# Antibody substitutions against ribonuclease VapC

The target is ribonuclease VapC from Propionibacteriales.

Target sequence: MRTQMTDRVLLDSNVLIAAIDSSRQGHLLARSLIESDPRALSVTGQNLREFLSALTRPTSANGYGAPGDRAVADWAEITSTMEFMDETPGSRQLLTSFVSDGKATGKQVHDANLVAVAVEHGATTLITANRCHFERFAEFIEVEELF

Starting Fv, with heavy (HC) and light (LC) chains each numbered sequentially: VH: QVQLQQSGAELVKPGASVKLSCKASGYIFLAFDIYWVKQRPGQGLEWIGEINVLRGETNFNEKFKSKATLTVDKSSSTAYMQLSSLTSEDSAVYYCTRIFREAYWGQGTLVTVSA VL: DIQMTQSPASLSVSVGETVTITCRASENIDGKLAWYQQKQGKSPQLLVYAADKLADGVPSRFSGSGSGTQYSLKINSLQSEDFGSYYCQHYSPGSLTFGGGTKLEIK

Folding the sequences together gives this model.
């Protein structure tokens, strides 16, 4: 569902992670985006799962080792002003069209799912710290790089 | 090869209705909205309305809200516009277009309303 | 509703000249503006989107600029194929508005 009055933006999970990790490239840009960008920022259930997975993964496995309650609290704080975009029958139909048309294979299907959910909800822009993962979807949504 | 192929010219009587078609090919139909535009002879472009292809939701220029009805058939990748209660003011070329970053336009359908 | 005031309505110029066409919005449209060229008997063709981004395949002699309520299309070193009508178009979710058009003719 598209709104007539506000640009909607979907954030890739790596933007959210950059916002909570002061050692990451783009940390200050991610914080500034979340705090000051005038557009309607949004996240999905996929972002939630990816964020929680990264935060709670042991540091020995390249994660943050956070307790579960802290990871959930961090999510709630960082997304407190954002919209939540659920998967819908429409977004699933669009995802399967991307796959049948050859736009995504393997792990790329997860990126395609973010795009499908964004498009279904009328988002005009996806912001990511890893533009190269989304260039194949640039004809469907504007792809903006965090830095 | 994005293409929007529109139906052929229509000659209709005042008070009748007409249904125009716009068949999309060369892109994922579900990923983009379809817009309809009117152009009378020697006049500028006038937006009629839009339809969200995926959900079927519509938005209209207020001027056309009671004049035009927009629908889609997802299985055939075809958008439709029905114009009702035709008058001479409805004589025009009607375009369908897909607008996102790039814009692709149909070739136009001439509707002539003649007694 | 947002209104787009386009000027001039017509312009008579020679090949090689530089042309500027302007479009004023009734309120801030935040760069959500496109420019189209329409040759007689043909569908409109996109030149510029997002106020200043050139569409694929459009010659670099075309450029768009502006912000807020004021926008311009500039054609440097006009070519014979550039004659026709030009339209600005504001877009937002669920809405489109065209300017009144500018007819560009050979002097």
């Amino acid at each position: 569902m598209r709104t007539q009055m506000t640009d909607r933006v979907l954030l890739d999970s790596n933007v959210l992670i950059a916002a909570i990790d002061s050692s990451r490239q783009g940390h200050l840009l991610a914080r500034s985006l979340i705090e000051s960008d005038p557009r309607a920022l949004s996240v999905t259930g996929q972002n939630l799962r990816e964020f929680l997975s990264a935060l709670t993964r042991p540091t020995s496995a390249n994660g943050y080792g956070a307790p579960g309650d802290r990871a959930v609290a961090d999510w709630a704080e960082i997304t407190s002003t954002m919209e939540f975009m659920d998967e819908t029958p429409g977004s699933r139909q669009l995802l399967t069209s991307f796959v049948s048309d050859g736009k995504a294979t393997g792990k790329q299907v997860h990126d395609a799912n973010l795009v499908a959910v964004a498009v279904e909800h009328g988002a005009t822009t996806l912001i990511t710290a890893n533009r190269c993962h989304f260039e194949r979807f640039a004809e469907f949504i504007e792809v903006e790089e965090l830095f | 090869q994005v293409q929007l192929q529109q139906s052929g010219a229509e000659l209709v009587k005042p008070g009748a209705s007409v249904k125009l078609s716009c068949k999309a090919s060369g892109y994922i139909f579900l990923a983009f909205d379809i817009y309809w535009v009117k152009q009378r002879p020697g006049q500028g472009l006038e937006w009629i309305g839009e339809i969200n292809v995926l959900r079927g939701e519509t938005n209209f220029n207020e001027k056309f809200k009671s004049k035009a009805t927009l629908t889609v058939d997802k299985s055939s990748s075809t958008a439709y516009m029905q114009l009702s209660s035709l008058t001479s003011e409805d004589s025009a070329v009607y375009y369908c277009t897909r607008i996102f970053r790039e814009a692709y336009w149909g070739q136009g359908t001439l509707v002539t309303v003649s007694a | 509703d947002i209104q787009m005031t386009q000027s001039p309505a017509s312009l008579s110029v020679s090949v090689g000249e530089t042309v500027t066409i302007t479009c004023r919005a009734s309120e801030n449209i935040d760069g959500k503006l496109a420019w189209y060229q329409q040759k007689q008997g043909k569908s409109p063709q996109l030149l510029v989107y997002a106020a200043d981004k050139l569409a694929d395949g459009v010659p670099s002699r075309f450029s768009g600029s502006g912000s807020g309520t004021q926008y311009s299309l500039k054609i440097n070193s006009l070519q014979s194929e550039d004659f026709g009508s030009y339209y600005c178009q504001h877009y937002s979710p669920g809405s489109l508005t065209f300017g009144g058009g500018t007819k560009l003719e050979i002097k």

All structures and binding effects described here are computed predictions, not measurements.

## HC Y35→F/F100→L

HC Y35 has no steady target contact, while HC F100 in CDR-H3 rests against target E139, F140 and I141. Does this pair gain affinity?

Result: No, predicted affinity falls, and the starting design stays. No reliable pose emerges. Leucine may cover that patch less well than a ring, though the lost tyrosine hydroxyl could also matter.

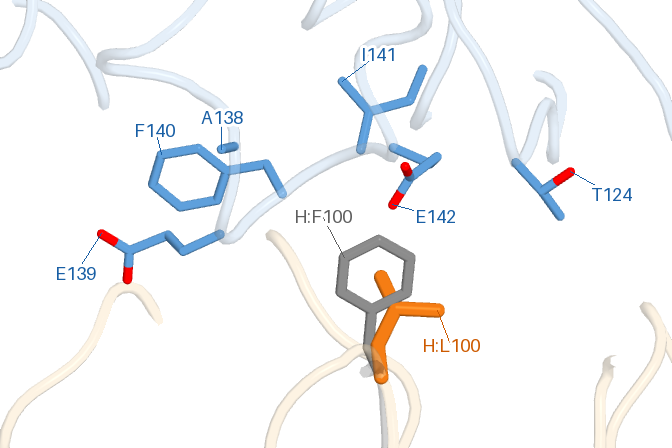
HC F100→L near target E139, F140 and I141, with the old side chain gray, the new one orange and target residues blue. Only one of the repeated predictions is pictured each time, with dashes for its possible hydrogen bonds; the discussion ignores those that don't recur across predictions.

## HC D33→F/LC K32→P

HC D33 forms a salt bridge with target R2, and LC K32 with target D7. Is this variant worth pursuing?

Result: No, it is predicted to bind worse. Its placement is uncertain, but neither replacement can pair with a charge, and proline may distort CDR-L1.

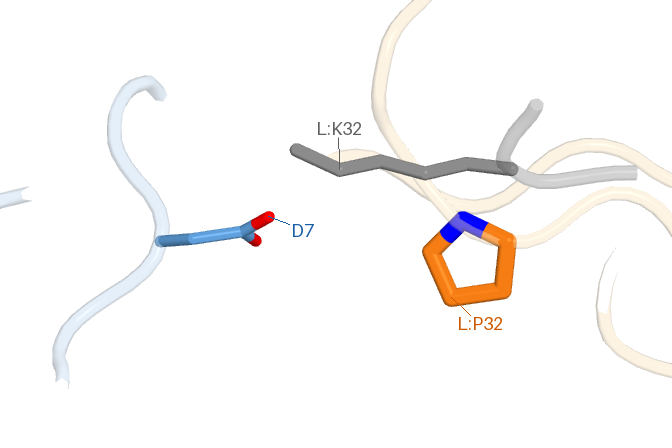
LC K32→P near target D7, overlaid on the earlier pose.

## HC L30→F/D33→E

In CDR-H1, HC L30 touches Q93 on a target helix, and HC D33 pairs with target R2. Are these substitutions likely to reinforce the interaction?

Result: No, the prediction is that they undermine it, leaving no dependable pose. The charge is preserved, so the ring's bulk or glutamate's extra length may be responsible.

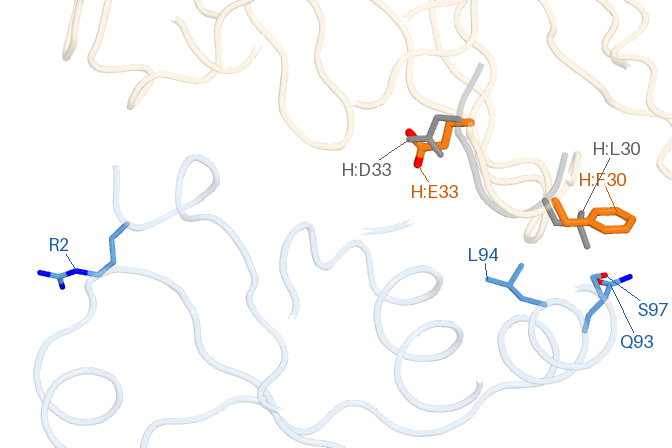
HC L30→F/D33→E beside target R2, Q93, L94 and S97.

## LC G94→D

LC G94 in CDR-L3 makes no steady contact with the target. Would this variant lose grip?

Result: Yes, its modelled grip loosens. The binding position is unresolved, so contacts offer no explanation. The loop may need glycine's flexibility or small size.

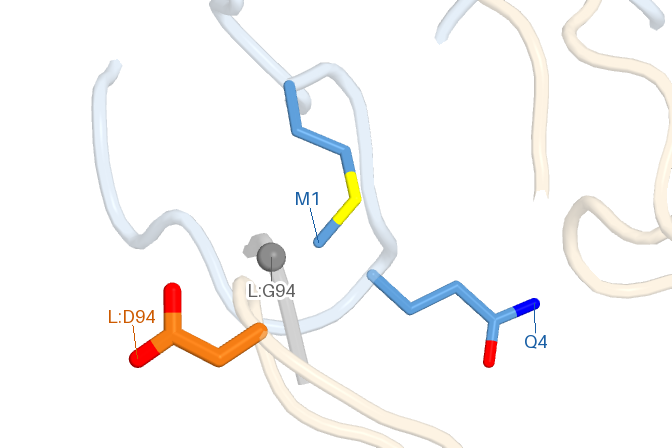
LC G94→D near target M1 and Q4.

## HC A31→V/E57→L

HC A31 lies against target F140, and HC E57 in CDR-H2 grazes target M1. Would you keep this variant or drop it?

Result: Drop it; predicted binding suffers. The model cannot place it reliably. Valine may crowd target F140, or leucine may suit a peripheral site poorly.

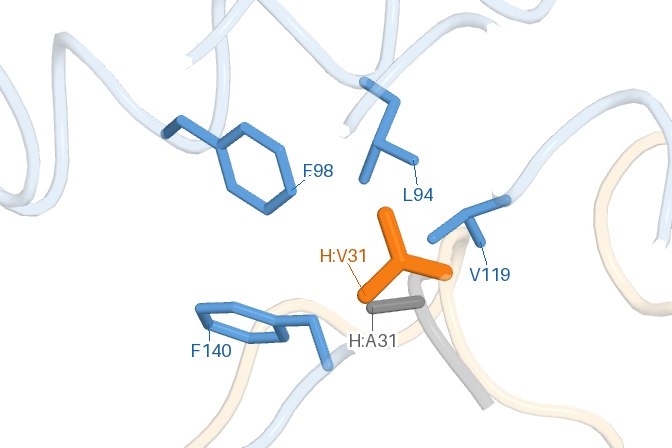
HC A31→V among target L94, F98, V119 and F140, overlaid on the earlier pose.

## HC F100→V/R101→M

HC F100 covers target E139 through I141, and HC R101 hydrogen-bonds to the backbone of target A138. Does this pair raise affinity?

Result: No, computed affinity drops, with no trustworthy pose. Losing aromatic surface, a charged hydrogen-bond donor or both plausibly weakens CDR-H3's hold.

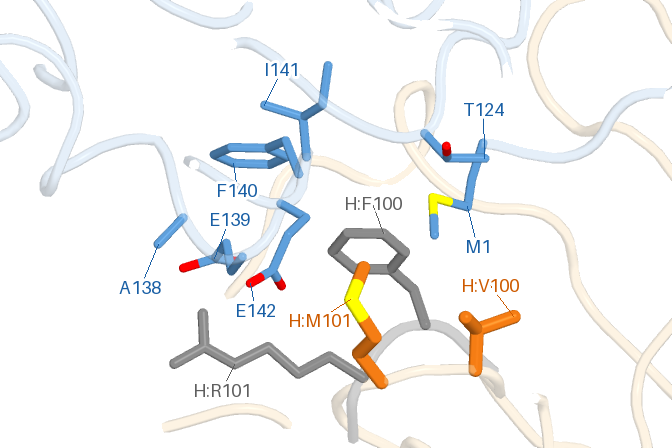
HC F100→V/R101→M beside target A138 through E142.

## HC I28→T/F32→W/E57→D

HC I28 nestles against target S97, F98, D101 and F140. HC F32 touches target E139 and F140, while HC E57 brushes target M1. Is this combination worth pursuing?

Result: No, it is expected to bind worse, and its pose is unclear. Threonine gives up hydrophobic surface and tryptophan needs more room, but no single cause is isolated.

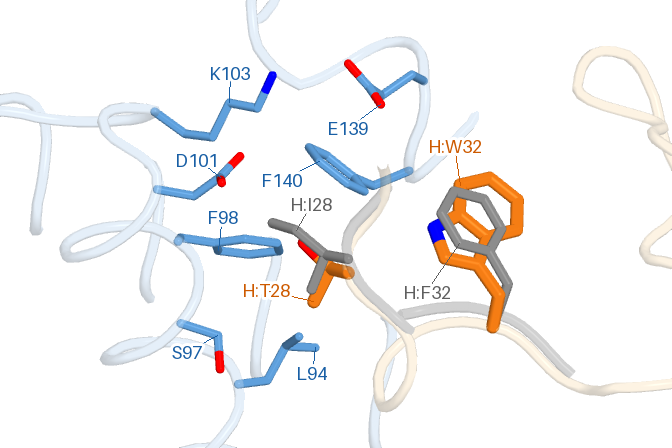
HC I28→T/F32→W near target S97, F98, D101, E139 and F140, overlaid on the earlier pose.

## HC D33→N/R101→L

HC D33 pairs with target R2, and HC R101 bonds to the backbone of target A138. Is the interaction likely to be reinforced?

Result: No, it is predicted to weaken, and the starting design remains the best so far. No convincing pose appears. Both substitutions remove charges, which may cost polar anchoring.

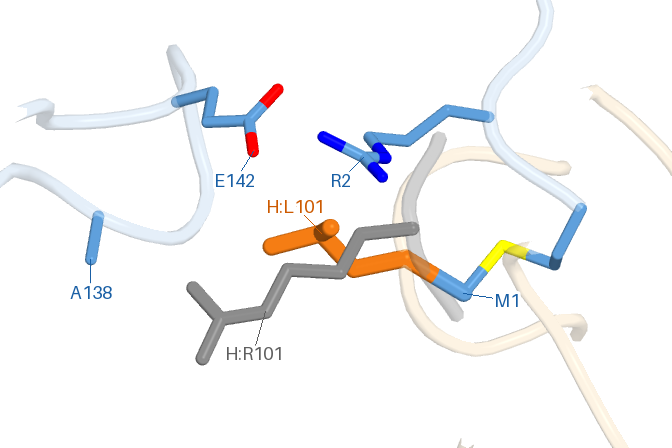
HC R101→L near target M1, R2, A138 and E142.

## HC L30→I

HC L30 contacts target Q93. With its isomer in place, would the antibody lose grip?

Result: No, the predicted grip tightens, making this the best design so far. HC I30 touches target L94 as well as Q93. Branching nearer the backbone probably fits this helix face better without adding bulk.

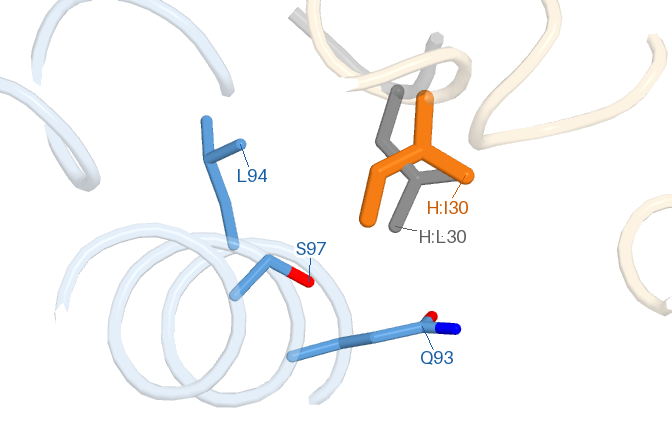
HC L30→I beside target Q93, L94 and S97.

## HC N59→L/R101→V/LC G94→M

In the design carrying HC I30, HC N59 rests on target R2 and LC G94 skims it. HC R101 bonds to the target's A138 backbone and forms a salt bridge with its E142. Would you keep these substitutions or drop them?

Result: Drop them; predicted binding suffers badly. The pose is unresolved. All three put hydrophobic side chains near charged target residues, and valine cannot pair with target E142, a likely part of the cost.

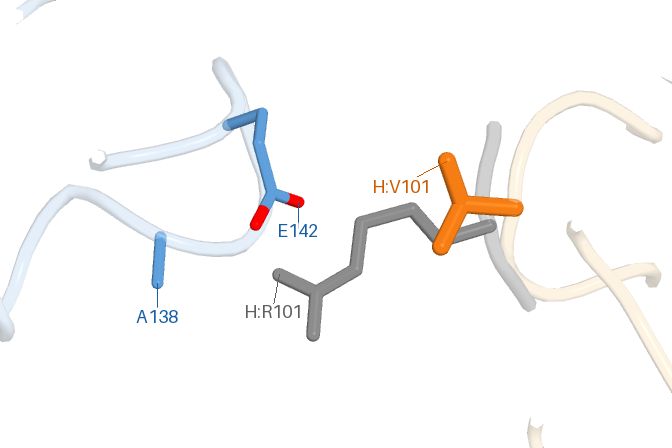
HC R101→V near target A138 and E142, overlaid on the earlier pose.

## LC K53→R

LC K53 in CDR-L2 has no steady target contact. Is this a gain-of-affinity substitution?

Result: No, predicted affinity declines, so lysine stays. The arginine only grazes target E142, which does not explain the loss.

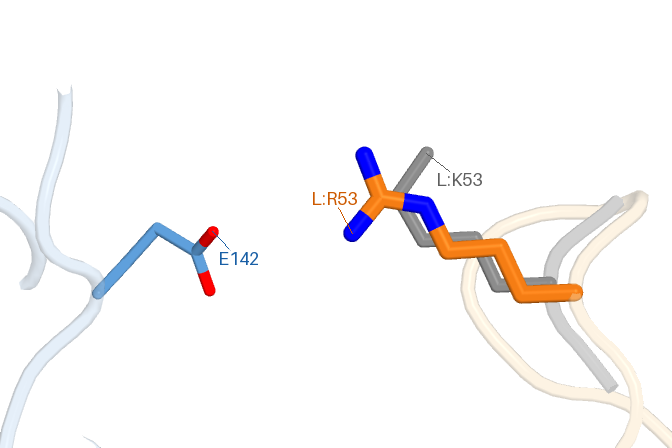
LC K53→R near target E142.

## HC R101→K/E102→Q/LC D52→S

HC R101 engages target A138 and E142, whereas HC E102 and LC D52 make no steady target contact. Is this variant worth pursuing?

Result: Yes, it is predicted to bind better, and all three substitutions join HC I30 in the best design so far. HC K101 keeps both interactions, while HC Q102 and LC S52 stay clear of the target.

The pose shifts. Salt bridges form between HC R98 and target E139 and between LC K53 and target E142, and HC F100 reaches target T124. HC R55 loses its hydrogen bond to the target's E120 backbone. Removing negative charge may ease the approach to this acidic surface, though no substitution can be credited alone.

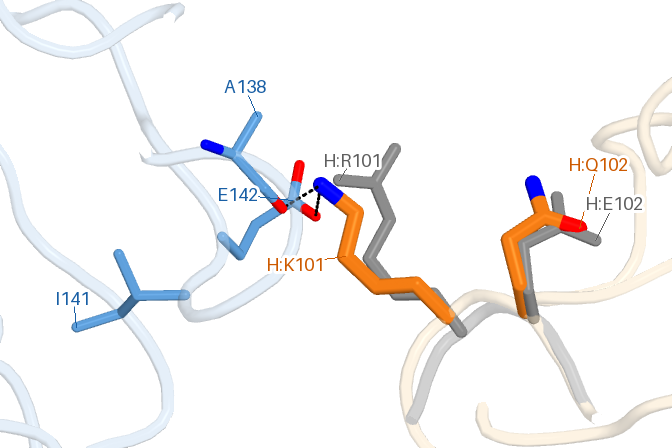
HC R101→K/E102→Q near target A138, I141 and E142.

## HC A31→I/L54→F/F100→H

HC A31 touches target F140, and HC L54 meets target G90, Q93 and E120. HC F100 spans target T124 and E139 through I141. Is this trio likely to reinforce the interaction?

Result: No, it is predicted to undermine it severely and is discarded. No credible pose is found. Larger side chains may crowd the target helices, while histidine makes a packing position more polar.

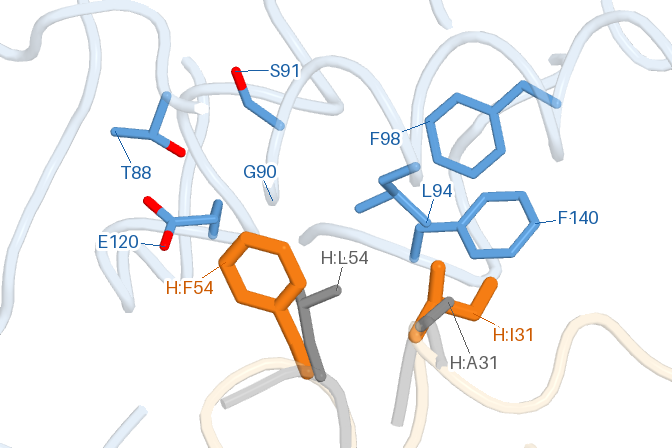
HC A31→I/L54→F near target G90, L94, F98, E120 and F140, overlaid on the earlier pose.

## LC D30→N/A55→G

LC D30 in CDR-L1 sits near the like-charged target D7. LC A55 has no steady target contact. Would this variant lose grip?

Result: No, its computed grip tightens, and both substitutions are kept. Neither new residue steadily touches the target, but the pose shifts and HC R55 regains its bond to the target's E120 backbone. Relief of charge repulsion is a plausible reason, although the glycine may contribute.

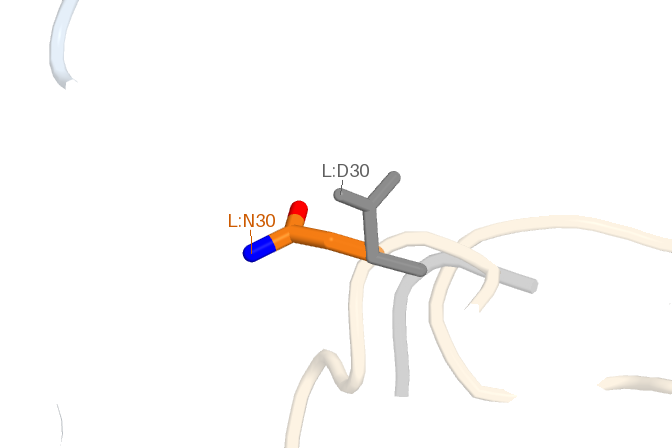
LC D30→N, with no target residue close enough to be drawn.

## What the predictions favor

The best design overall carries HC L30→I/R101→K/E102→Q and LC D30→N/D52→S/A55→G. It is predicted to bind far better than the starting antibody, with moderate confidence in the modelled interface.

Final sequence: VH: QVQLQQSGAELVKPGASVKLSCKASGYIFIAFDIYWVKQRPGQGLEWIGEINVLRGETNFNEKFKSKATLTVDKSSSTAYMQLSSLTSEDSAVYYCTRIFKQAYWGQGTLVTVSA VL: DIQMTQSPASLSVSVGETVTITCRASENINGKLAWYQQKQGKSPQLLVYAASKLGDGVPSRFSGSGSGTQYSLKINSLQSEDFGSYYCQHYSPGSLTFGGGTKLEIK

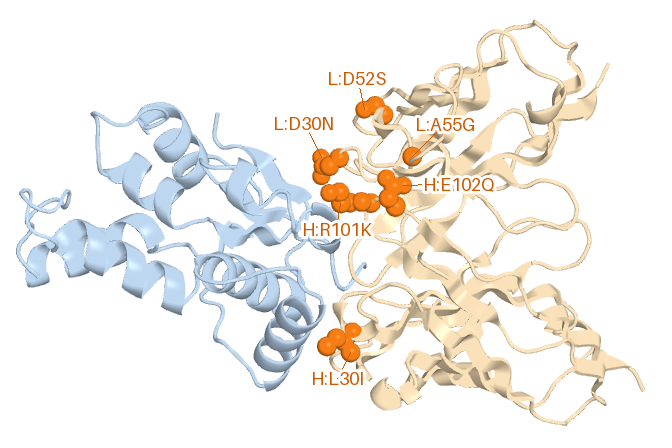
The final complex, with the target pale blue, the binder pale orange and side chains that differ from the start as orange spheres.

The predictions favor closely fitted hydrophobic side chains against the target's helices. HC I28, A31, F32 and F100 surround target F140, HC I30 meets target Q93 and L94, and HC L54 lies on target G90 and E120. Among these, only isoleucine at HC 30 shows an individual benefit.

Around that core, they favor positive charges facing the target's acids: HC R98 at target E139, HC K101 and LC K53 at target E142, and LC K32 at target D7. HC R55 and K101 also bond to the target backbone. Neutral residues appear preferable to acids at HC 102, LC 30 and LC 52. The initial salt bridge from HC D33 to target R2 is absent from the final model, yet every variant replacing that aspartate fares worse.

The predictions discourage replacing LC G94 or putting arginine at LC 53. More tentatively, because these substitutions come in combinations, they discourage enlarging HC A31, F32 or L54, making HC I28 polar, replacing HC F100, or removing the positive charge at HC 101.